# A minibinder against a bacterial DUF4087 domain

A tryptophan stood out at the binding site of this bacterial DUF4087 domain-containing protein: it lay on a strand, whereas the rest of the site was built from loops and short stretches of helix. A 64-residue helical minibinder was varied against this surface, and each variant was compared with the template, the best design up to that point. All structures and shifts in binding described here came from computation, not experiment.

Target sequence: MNLPSPPRLTWVALALAALLSPALAANEKRCGWIVNPTPGNWWLTDPKGDWELGAQGGYQAYGMDNLPDFTTKEWVKTNGDYGYGCACLTVQTDPSAMRVKKVINAVQKPLKQCQADAKLKKPQD

Starting binder sequence: MDLKEFKEKFKKEILRGGTKKDKKEMLEFMKFYVKKKGGKVDPNITKEELYKEFDKYMKEKSKQ

The two are predicted to dock like this:
Amino acid sequence: MNLPSPPRLTWVALALAALLSPALAANEKRCGWIVNPTPGNWWLTDPKGDWELGAQGGYQAYGMDNLPDFTTKEWVKTNGDYGYGCACLTVQTDPSAMRVKKVINAVQKPLKQCQADAKLKKPQD
Amino acid sequence: MDLKEFKEKFKKEILRGGTKKDKKEMLEFMKFYVKKKGGKVDPNITKEELYKEFDKYMKEKSKQ
Repeated sequence: MNLPSPPRLTWVALALAALLSPALAANEKRCGWIVNPTPGNWWLTDPKGDWELGAQGGYQAYGMDNLPDFTTKEWVKTNGDYGYGCACLTVQTDPSAMRVKKVINAVQKPLKQCQADAKLKKPQD
Repeated sequence: MDLKEFKEKFKKEILRGGTKKDKKEMLEFMKFYVKKKGGKVDPNITKEELYKEFDKYMKEKSKQ
């Protein structure tokens, strides 16, 4: 009896299970520099890079109003009340575009947390 | 254009302006700009000109 066990059936089953995964809808926690230098321009810099939340006159993530008023805690003002700070955001992303699709919430962190993280590119002044 | 018409022309830019705070800032700019133009804004103002003038407004405001 020379019927080889086909490993292809095992891979097909794993591939189908992966297609049923809810990974496309998963919430992610991303921590880093939250940057808002001017109205409507927002991004989060984490170890992977710059995640776009919004561009003035262009793309805006859903849930932008779930962001707190960062000016009430540790915030570096670079343009009136606009500037940057440190935060952990709960988001849904599109990694191929380096974009945030939806903002669920944000927890503001001390500036020292981001300042001490060597993996983070510092915000430009 | 008066303020109402100015807002209507750029309704998408207002609605897609970020947070409520960001949108409020655009609306305050539009009030300022209509007043600066004597109550009438050029109806041919482009989106590019809108953002250029908004940037000027924000820079002047930040010098306070």

In the starting model, binder Asp22, on the second helix, lay against target Pro39 and Gly40 and hydrogen-bonded to Trp42, Tyr82 and the Gly40 backbone. Nearby, binder Thr19 rested on target Trp42 and Met64, and binder Lys20 engaged target Asp65. The binder's third helix ran past the target loops bearing Gln56, Pro39 and Asn79.

## The loops bearing Gln56 and Tyr82

The first variant carried Tyr51Phe, in the third helix, and the modelled interface improved. Both the old and the new ring lay against target Gln56 and Gly57, so the contacts alone did not explain the gain. The tyrosine hydroxyl had made no hydrogen bond to the target, and removing it may have spared the cost of partly burying an unpaired polar group. The variant became the template.

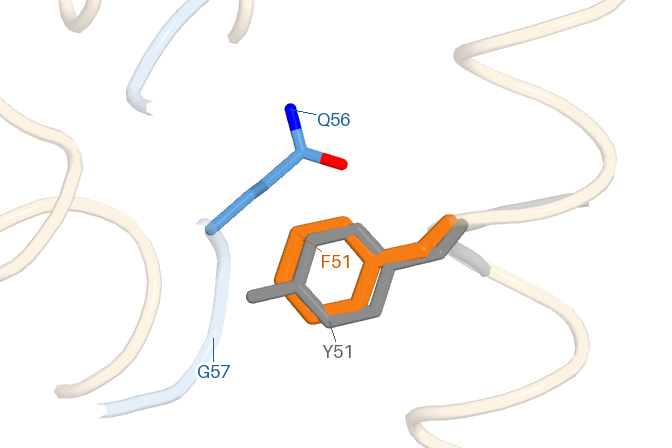
Binder change Tyr51Phe beside target Gln56 and Gly57, with the old side chain in grey, the new one in orange and target residues in blue. The close-ups each come from a single predicted structure, whose polar contacts are dashed; only those that persist from model to model count as bonds in the text.

Glu25Asp in the second helix and Ser62Ala in the third were introduced together, and the modelled interface improved again. Glu25 had rested against target Pro39, whereas the shorter Asp25 met Tyr82 and hydrogen-bonded to it. Ala62 gave up the serine's hydrogen bond to target Asn79 but stayed in contact, and binder Phe54 lost touch with target Gln56. The new bond to Tyr82 was a plausible source of the gain, although the effects of the two changes could not be separated. Both were carried forward.

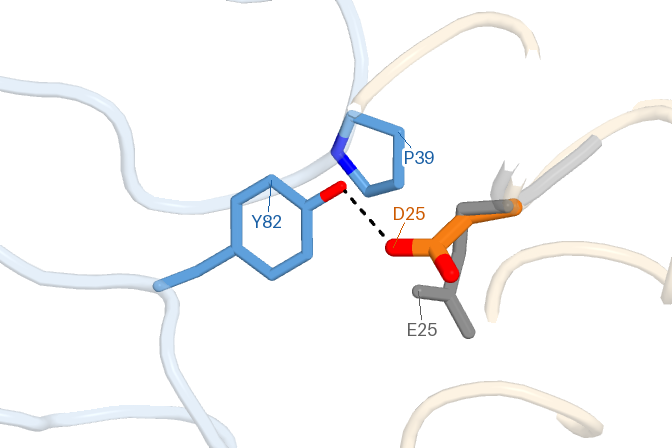
Binder change Glu25Asp with target Pro39 and Tyr82.

With Lys47Tyr, in the third helix, the modelled interface deteriorated sharply. Lys47 had hydrogen-bonded to the backbone of target Gly57, while the tyrosine variant could not be placed reliably on the target. A flexible chain ending in an amine is well suited to reaching a backbone carbonyl, and a rigid ring probably could not substitute. The template kept its lysine.

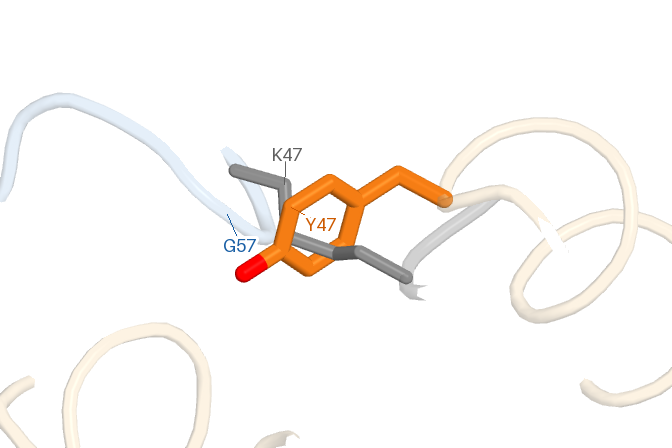
Binder change Lys47Tyr near target Gly57.

## The periphery near Asn79, Gln60 and Gln56

Ala62Val caused a clear deterioration of the modelled interface and was not retained. Valine touched target Asn79 just as alanine had, leaving no contact difference to account for the result. Its branched side chain is less favourable in a helix and may also have been too bulky beside this loop.

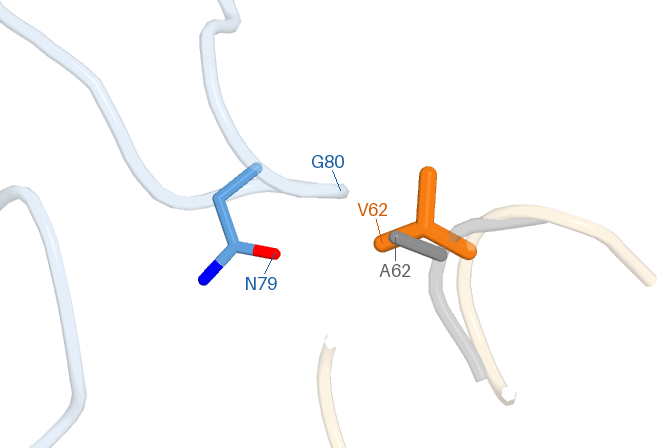
Binder change Ala62Val with target Asn79 and Gly80.

Gly17Ala, in the loop between the binder's first two helices, left the modelled interface essentially unchanged. Either residue only grazed target Gly40 and Gln60, and the loss of a contact between binder Lys21 and target Tyr82 had no evident cost. There appeared to be room for a methyl group but nothing to gain from it, and the template kept Gly17.

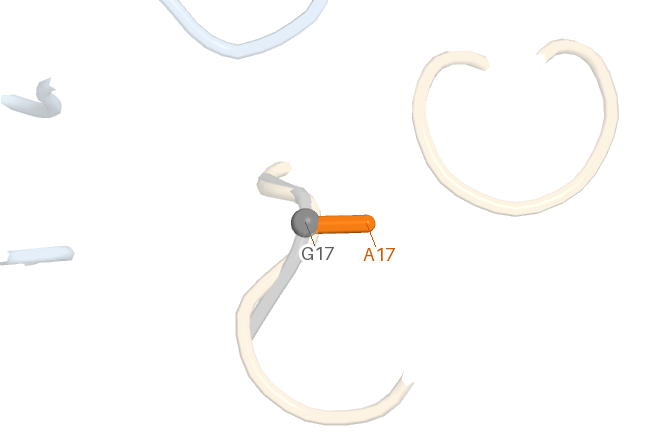
Binder change Gly17Ala, with no target residue close enough to be drawn.

When Asp55Thr was made in the third helix, the modelled interface deteriorated. The aspartate had been in marginal contact with target Thr38 and Gln56, and threonine retained only the slight contact with Gln56. So small a difference explained little, though threonine's polar group, held closer to the backbone, may have been less able to reach the target. The change was discarded.

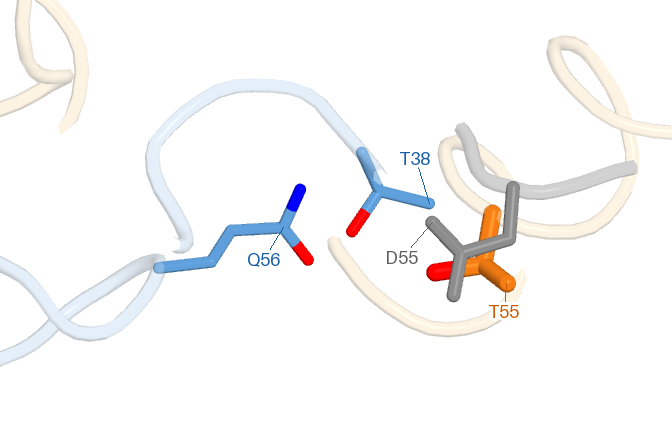
Binder change Asp55Thr with target Thr38 and Gln56.

## The Gly57 backbone and the surface around Pro39

Combining Glu13Tyr in the first helix with Lys47His made the modelled interface deteriorate severely. Tyr13 reached target Gly57, where the glutamate had made no lasting contact, but His47 lost the lysine's backbone hydrogen bond and disengaged. Binder Gly18 gained a backbone hydrogen bond to target Gln60, while binder Lys21, Asp22 and Phe51 lost contact with Tyr82, Gly40 and Gly57, respectively. The result agreed with a need for lysine at position 47, although the new tyrosine could also have displaced the binder. Neither change was kept.

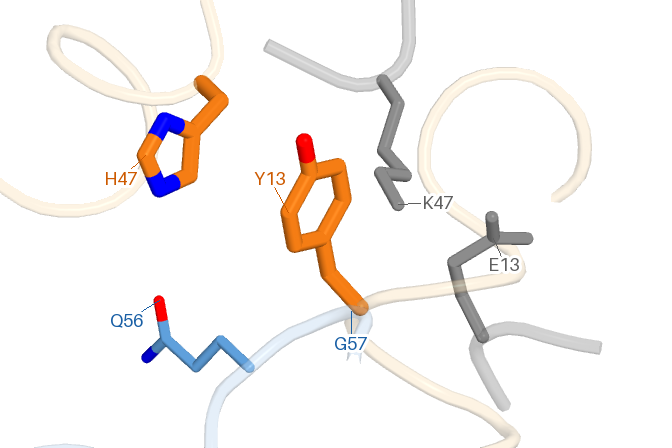
Binder changes Glu13Tyr and Lys47His with target Gln56 and Gly57.

The next variant paired Asp25Pro with Asp55Ser, and the modelled interface deteriorated greatly. No dependable binding mode emerged, so the new contacts could not be assessed. Proline could not form the aspartate's hydrogen bond to target Tyr82 and might have distorted the second helix, but this variant did not reveal how much each change contributed. The template stood.

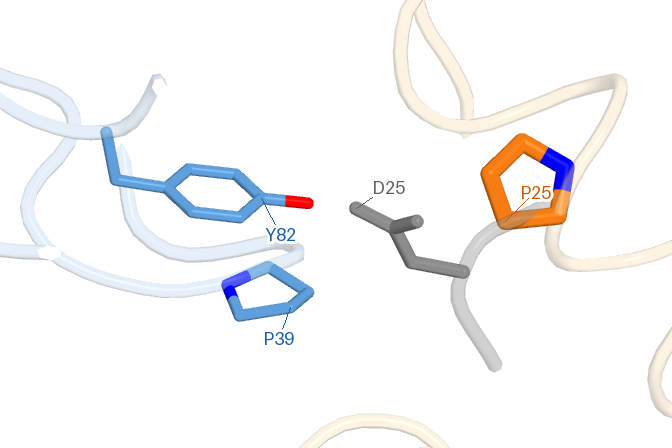
Binder change Asp25Pro with target Pro39 and Tyr82.

Asp55Ser was then made alone, and a large deterioration of the modelled interface followed. Serine lost the aspartate's light contacts with target Thr38 and Gln56, and the hydrogen bond from binder Lys47 to the Gly57 backbone also disappeared. Position 55 therefore seemed to influence how the third helix sat against this loop. Since serine was damaging by itself, the preceding result could not be attributed to proline alone. Asp55 remained in the template.

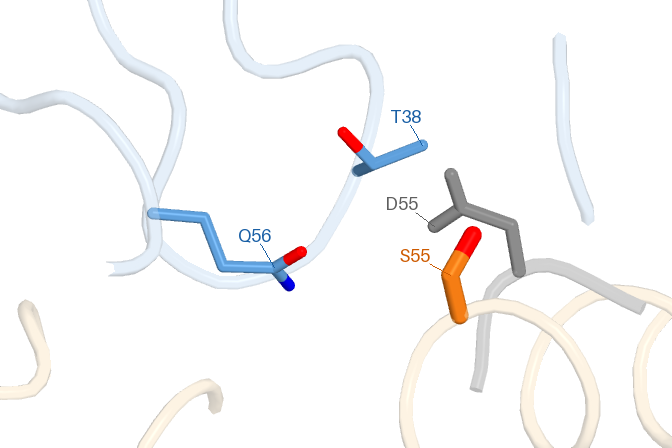
Binder change Asp55Ser with target Thr38 and Gln56.

The modelled interface deteriorated heavily with Met58Ala, one turn further along the third helix. Methionine had spanned target Pro39 and Tyr82, whereas alanine reached only Pro39. Binder Lys21 also lost Tyr82, and binder Asp22 no longer nestled against Pro39 and Gly40. The long nonpolar side chain apparently filled the space between the two target rings and helped seat the second helix as well. Met58 was retained.

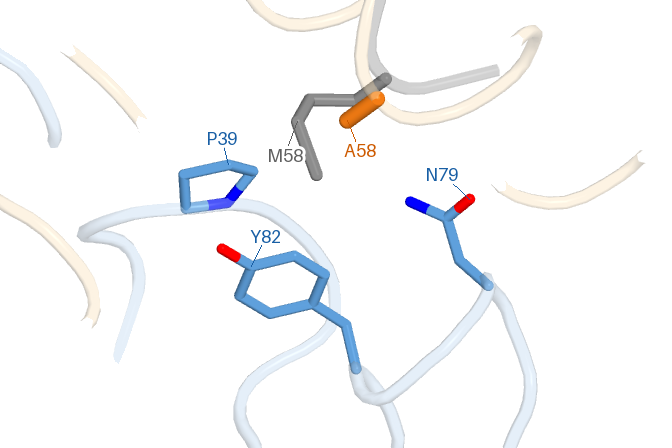
Binder change Met58Ala with target Pro39, Asn79 and Tyr82.

## The Gln60 edge and the surroundings of Tyr82

Gly18Asn, in the binder loop, produced a steep deterioration of the modelled interface and was set aside. Gly18 had skimmed target Gln60, Met64 and Asp65, but with asparagine the position of the binder became uncertain. A side chain may not have fitted there, or the loop may have needed glycine's conformational freedom to present the neighbouring Thr19 and Lys20.

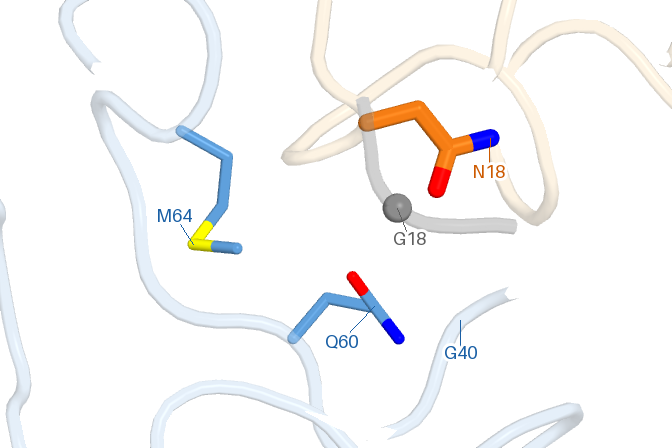
Binder change Gly18Asn with target Gly40, Gln60 and Met64.

For Phe6Leu together with Met58Glu, the modelled interface deteriorated substantially. Position 6, in the first helix, stayed clear of the target with either residue. Glu58 kept contact with target Pro39 but not Tyr82, and binder Asp22 lost its hydrogen bond to Tyr82. Gains elsewhere did not compensate: binder Gly18 formed a backbone hydrogen bond to target Gln60, Thr19 met target Leu67, and Lys23 made a salt bridge with target Asp65. A carboxylate was probably a poor replacement for methionine between the rings, though an effect of Leu6 on the binder's fold could not be excluded. Both changes were dropped.

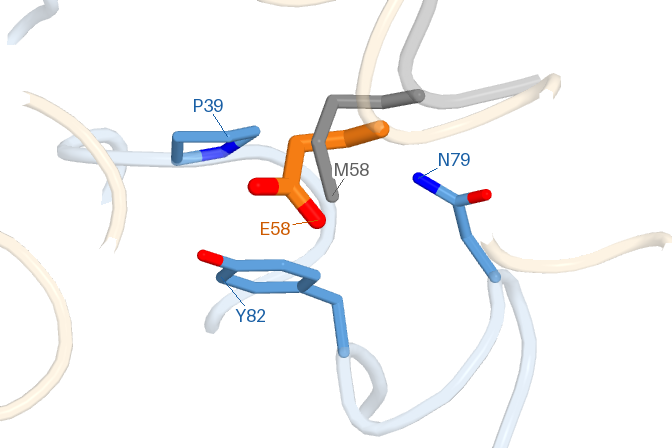
Binder change Met58Glu with target Pro39, Asn79 and Tyr82.

## Contacts with Gln56 and Trp42

Asp55Asn improved the modelled interface. Where aspartate had merely brushed target Thr38 and Gln56, asparagine formed a hydrogen bond to Gln56. The two side chains are nearly the same size, but the neutral amide can donate as well as accept hydrogen bonds, which probably made it a better partner for the glutamine. This variant became the new template.

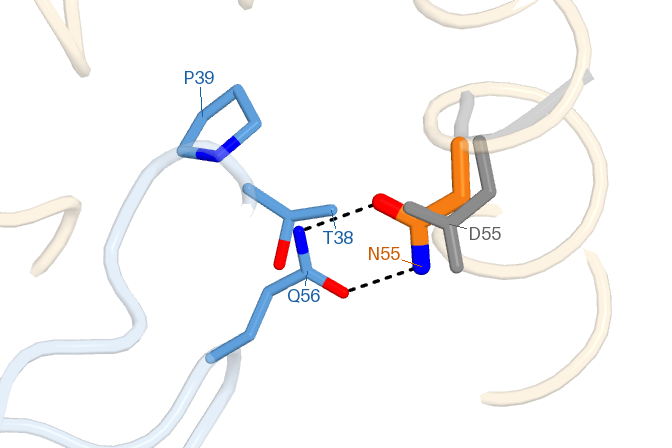
Binder change Asp55Asn with target Thr38, Pro39 and Gln56.

Under Asn55Ala, the modelled interface deteriorated sharply. The hydrogen bond to target Gln56 vanished, and alanine made no persistent contact in its place. Because alanine generally favours helices, the loss pointed to the missing polar interaction rather than to a weakened helix. The template kept Asn55.

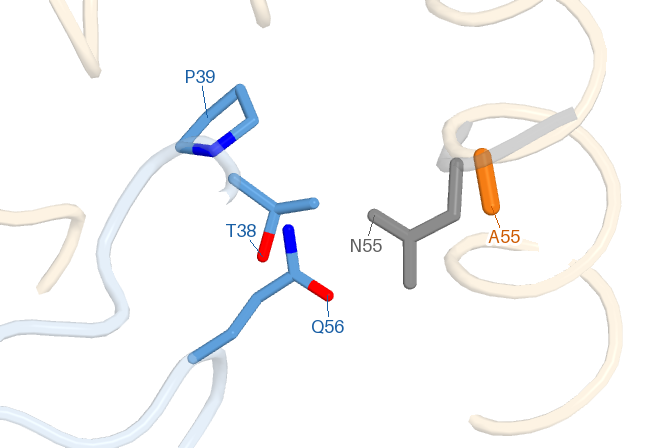
Binder change Asn55Ala with target Thr38, Pro39 and Gln56.

Asp22Gln was combined with the reversion Phe51Tyr, and the modelled interface deteriorated by a wide margin. Gln22 still touched target Pro39 and hydrogen-bonded to Trp42 and the Gly40 backbone, but it lost the bond to Tyr82 and the close fit against Gly40. Binder Asp25 no longer rested against Tyr82, nor Met58 against Pro39. The longer glutamine may have pushed the second helix out of place. Tyr51 kept the same contacts with target Gln56 and Gly57, but it had been inferior to phenylalanine earlier and may have shared the blame. Neither change was adopted.

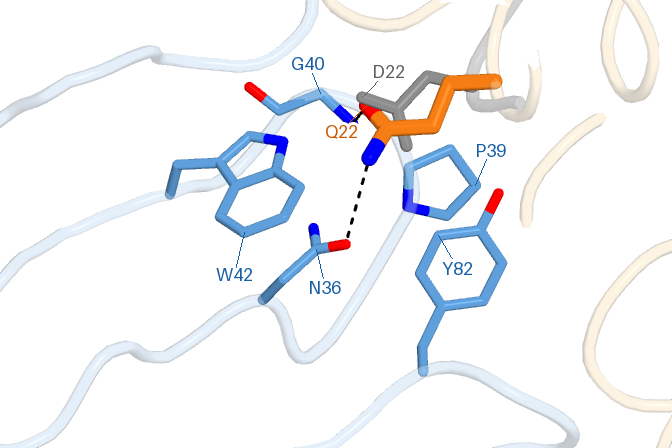
Binder change Asp22Gln with target Asn36, Pro39, Gly40, Trp42 and Tyr82.

A variant bearing Asn55Tyr and Ala62Val showed a large deterioration of the modelled interface. The template's hydrogen bond to target Gln56 and its contact with Asn79 gave way to a complex with no well-defined arrangement. Tyrosine may have been too large for the space beside Gln56, but valine had already proved unfavourable alone, so tyrosine's share remained uncertain. The template was unchanged.

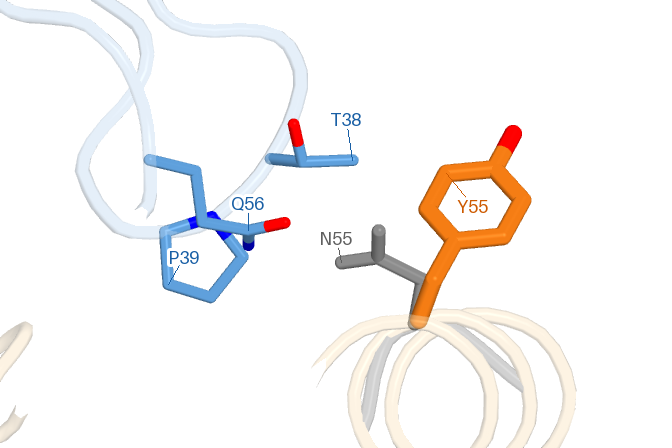
Binder change Asn55Tyr, with the variant laid onto the earlier design's pose beside target Thr38, Pro39 and Gln56.

## What the target asked of a binder

The best design overall carried Glu25Asp, Tyr51Phe, Asp55Asn and Ser62Ala. Its interface was predicted with confidence and was greatly improved over that of the starting model.

Final binder sequence: MDLKEFKEKFKKEILRGGTKKDKKDMLEFMKFYVKKKGGKVDPNITKEELFKEFNKYMKEKAKQ

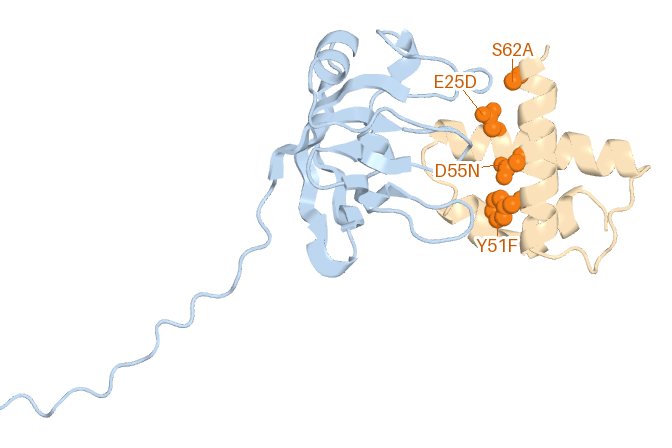
The whole final complex, with the target in pale blue, the binder in pale orange and the side chains that differ from the start as orange spheres.

Around target Pro39, Trp42 and Tyr82, the predictions favoured a long nonpolar methionine at binder position 58 and short carboxylates at positions 22 and 25, although the aspartates were never tested in isolation. Along the loop bearing target Gln56 and Gly57, they favoured lysine at 47 to reach the backbone, phenylalanine at 51 and asparagine at 55. Alanine was preferred to valine at 62, beside target Asn79, and glycine to asparagine at 18. Binder Thr19, Lys20, Lys21 and Phe54 completed the modelled interface but were not varied.

The predictions argued against ring-bearing side chains at 47, small or hydroxyl-bearing ones at 55, and a shortened or, less certainly, acidic one at 58. New contacts at the edges did not make up for loosening the binder's hold on Tyr82 and Gly57.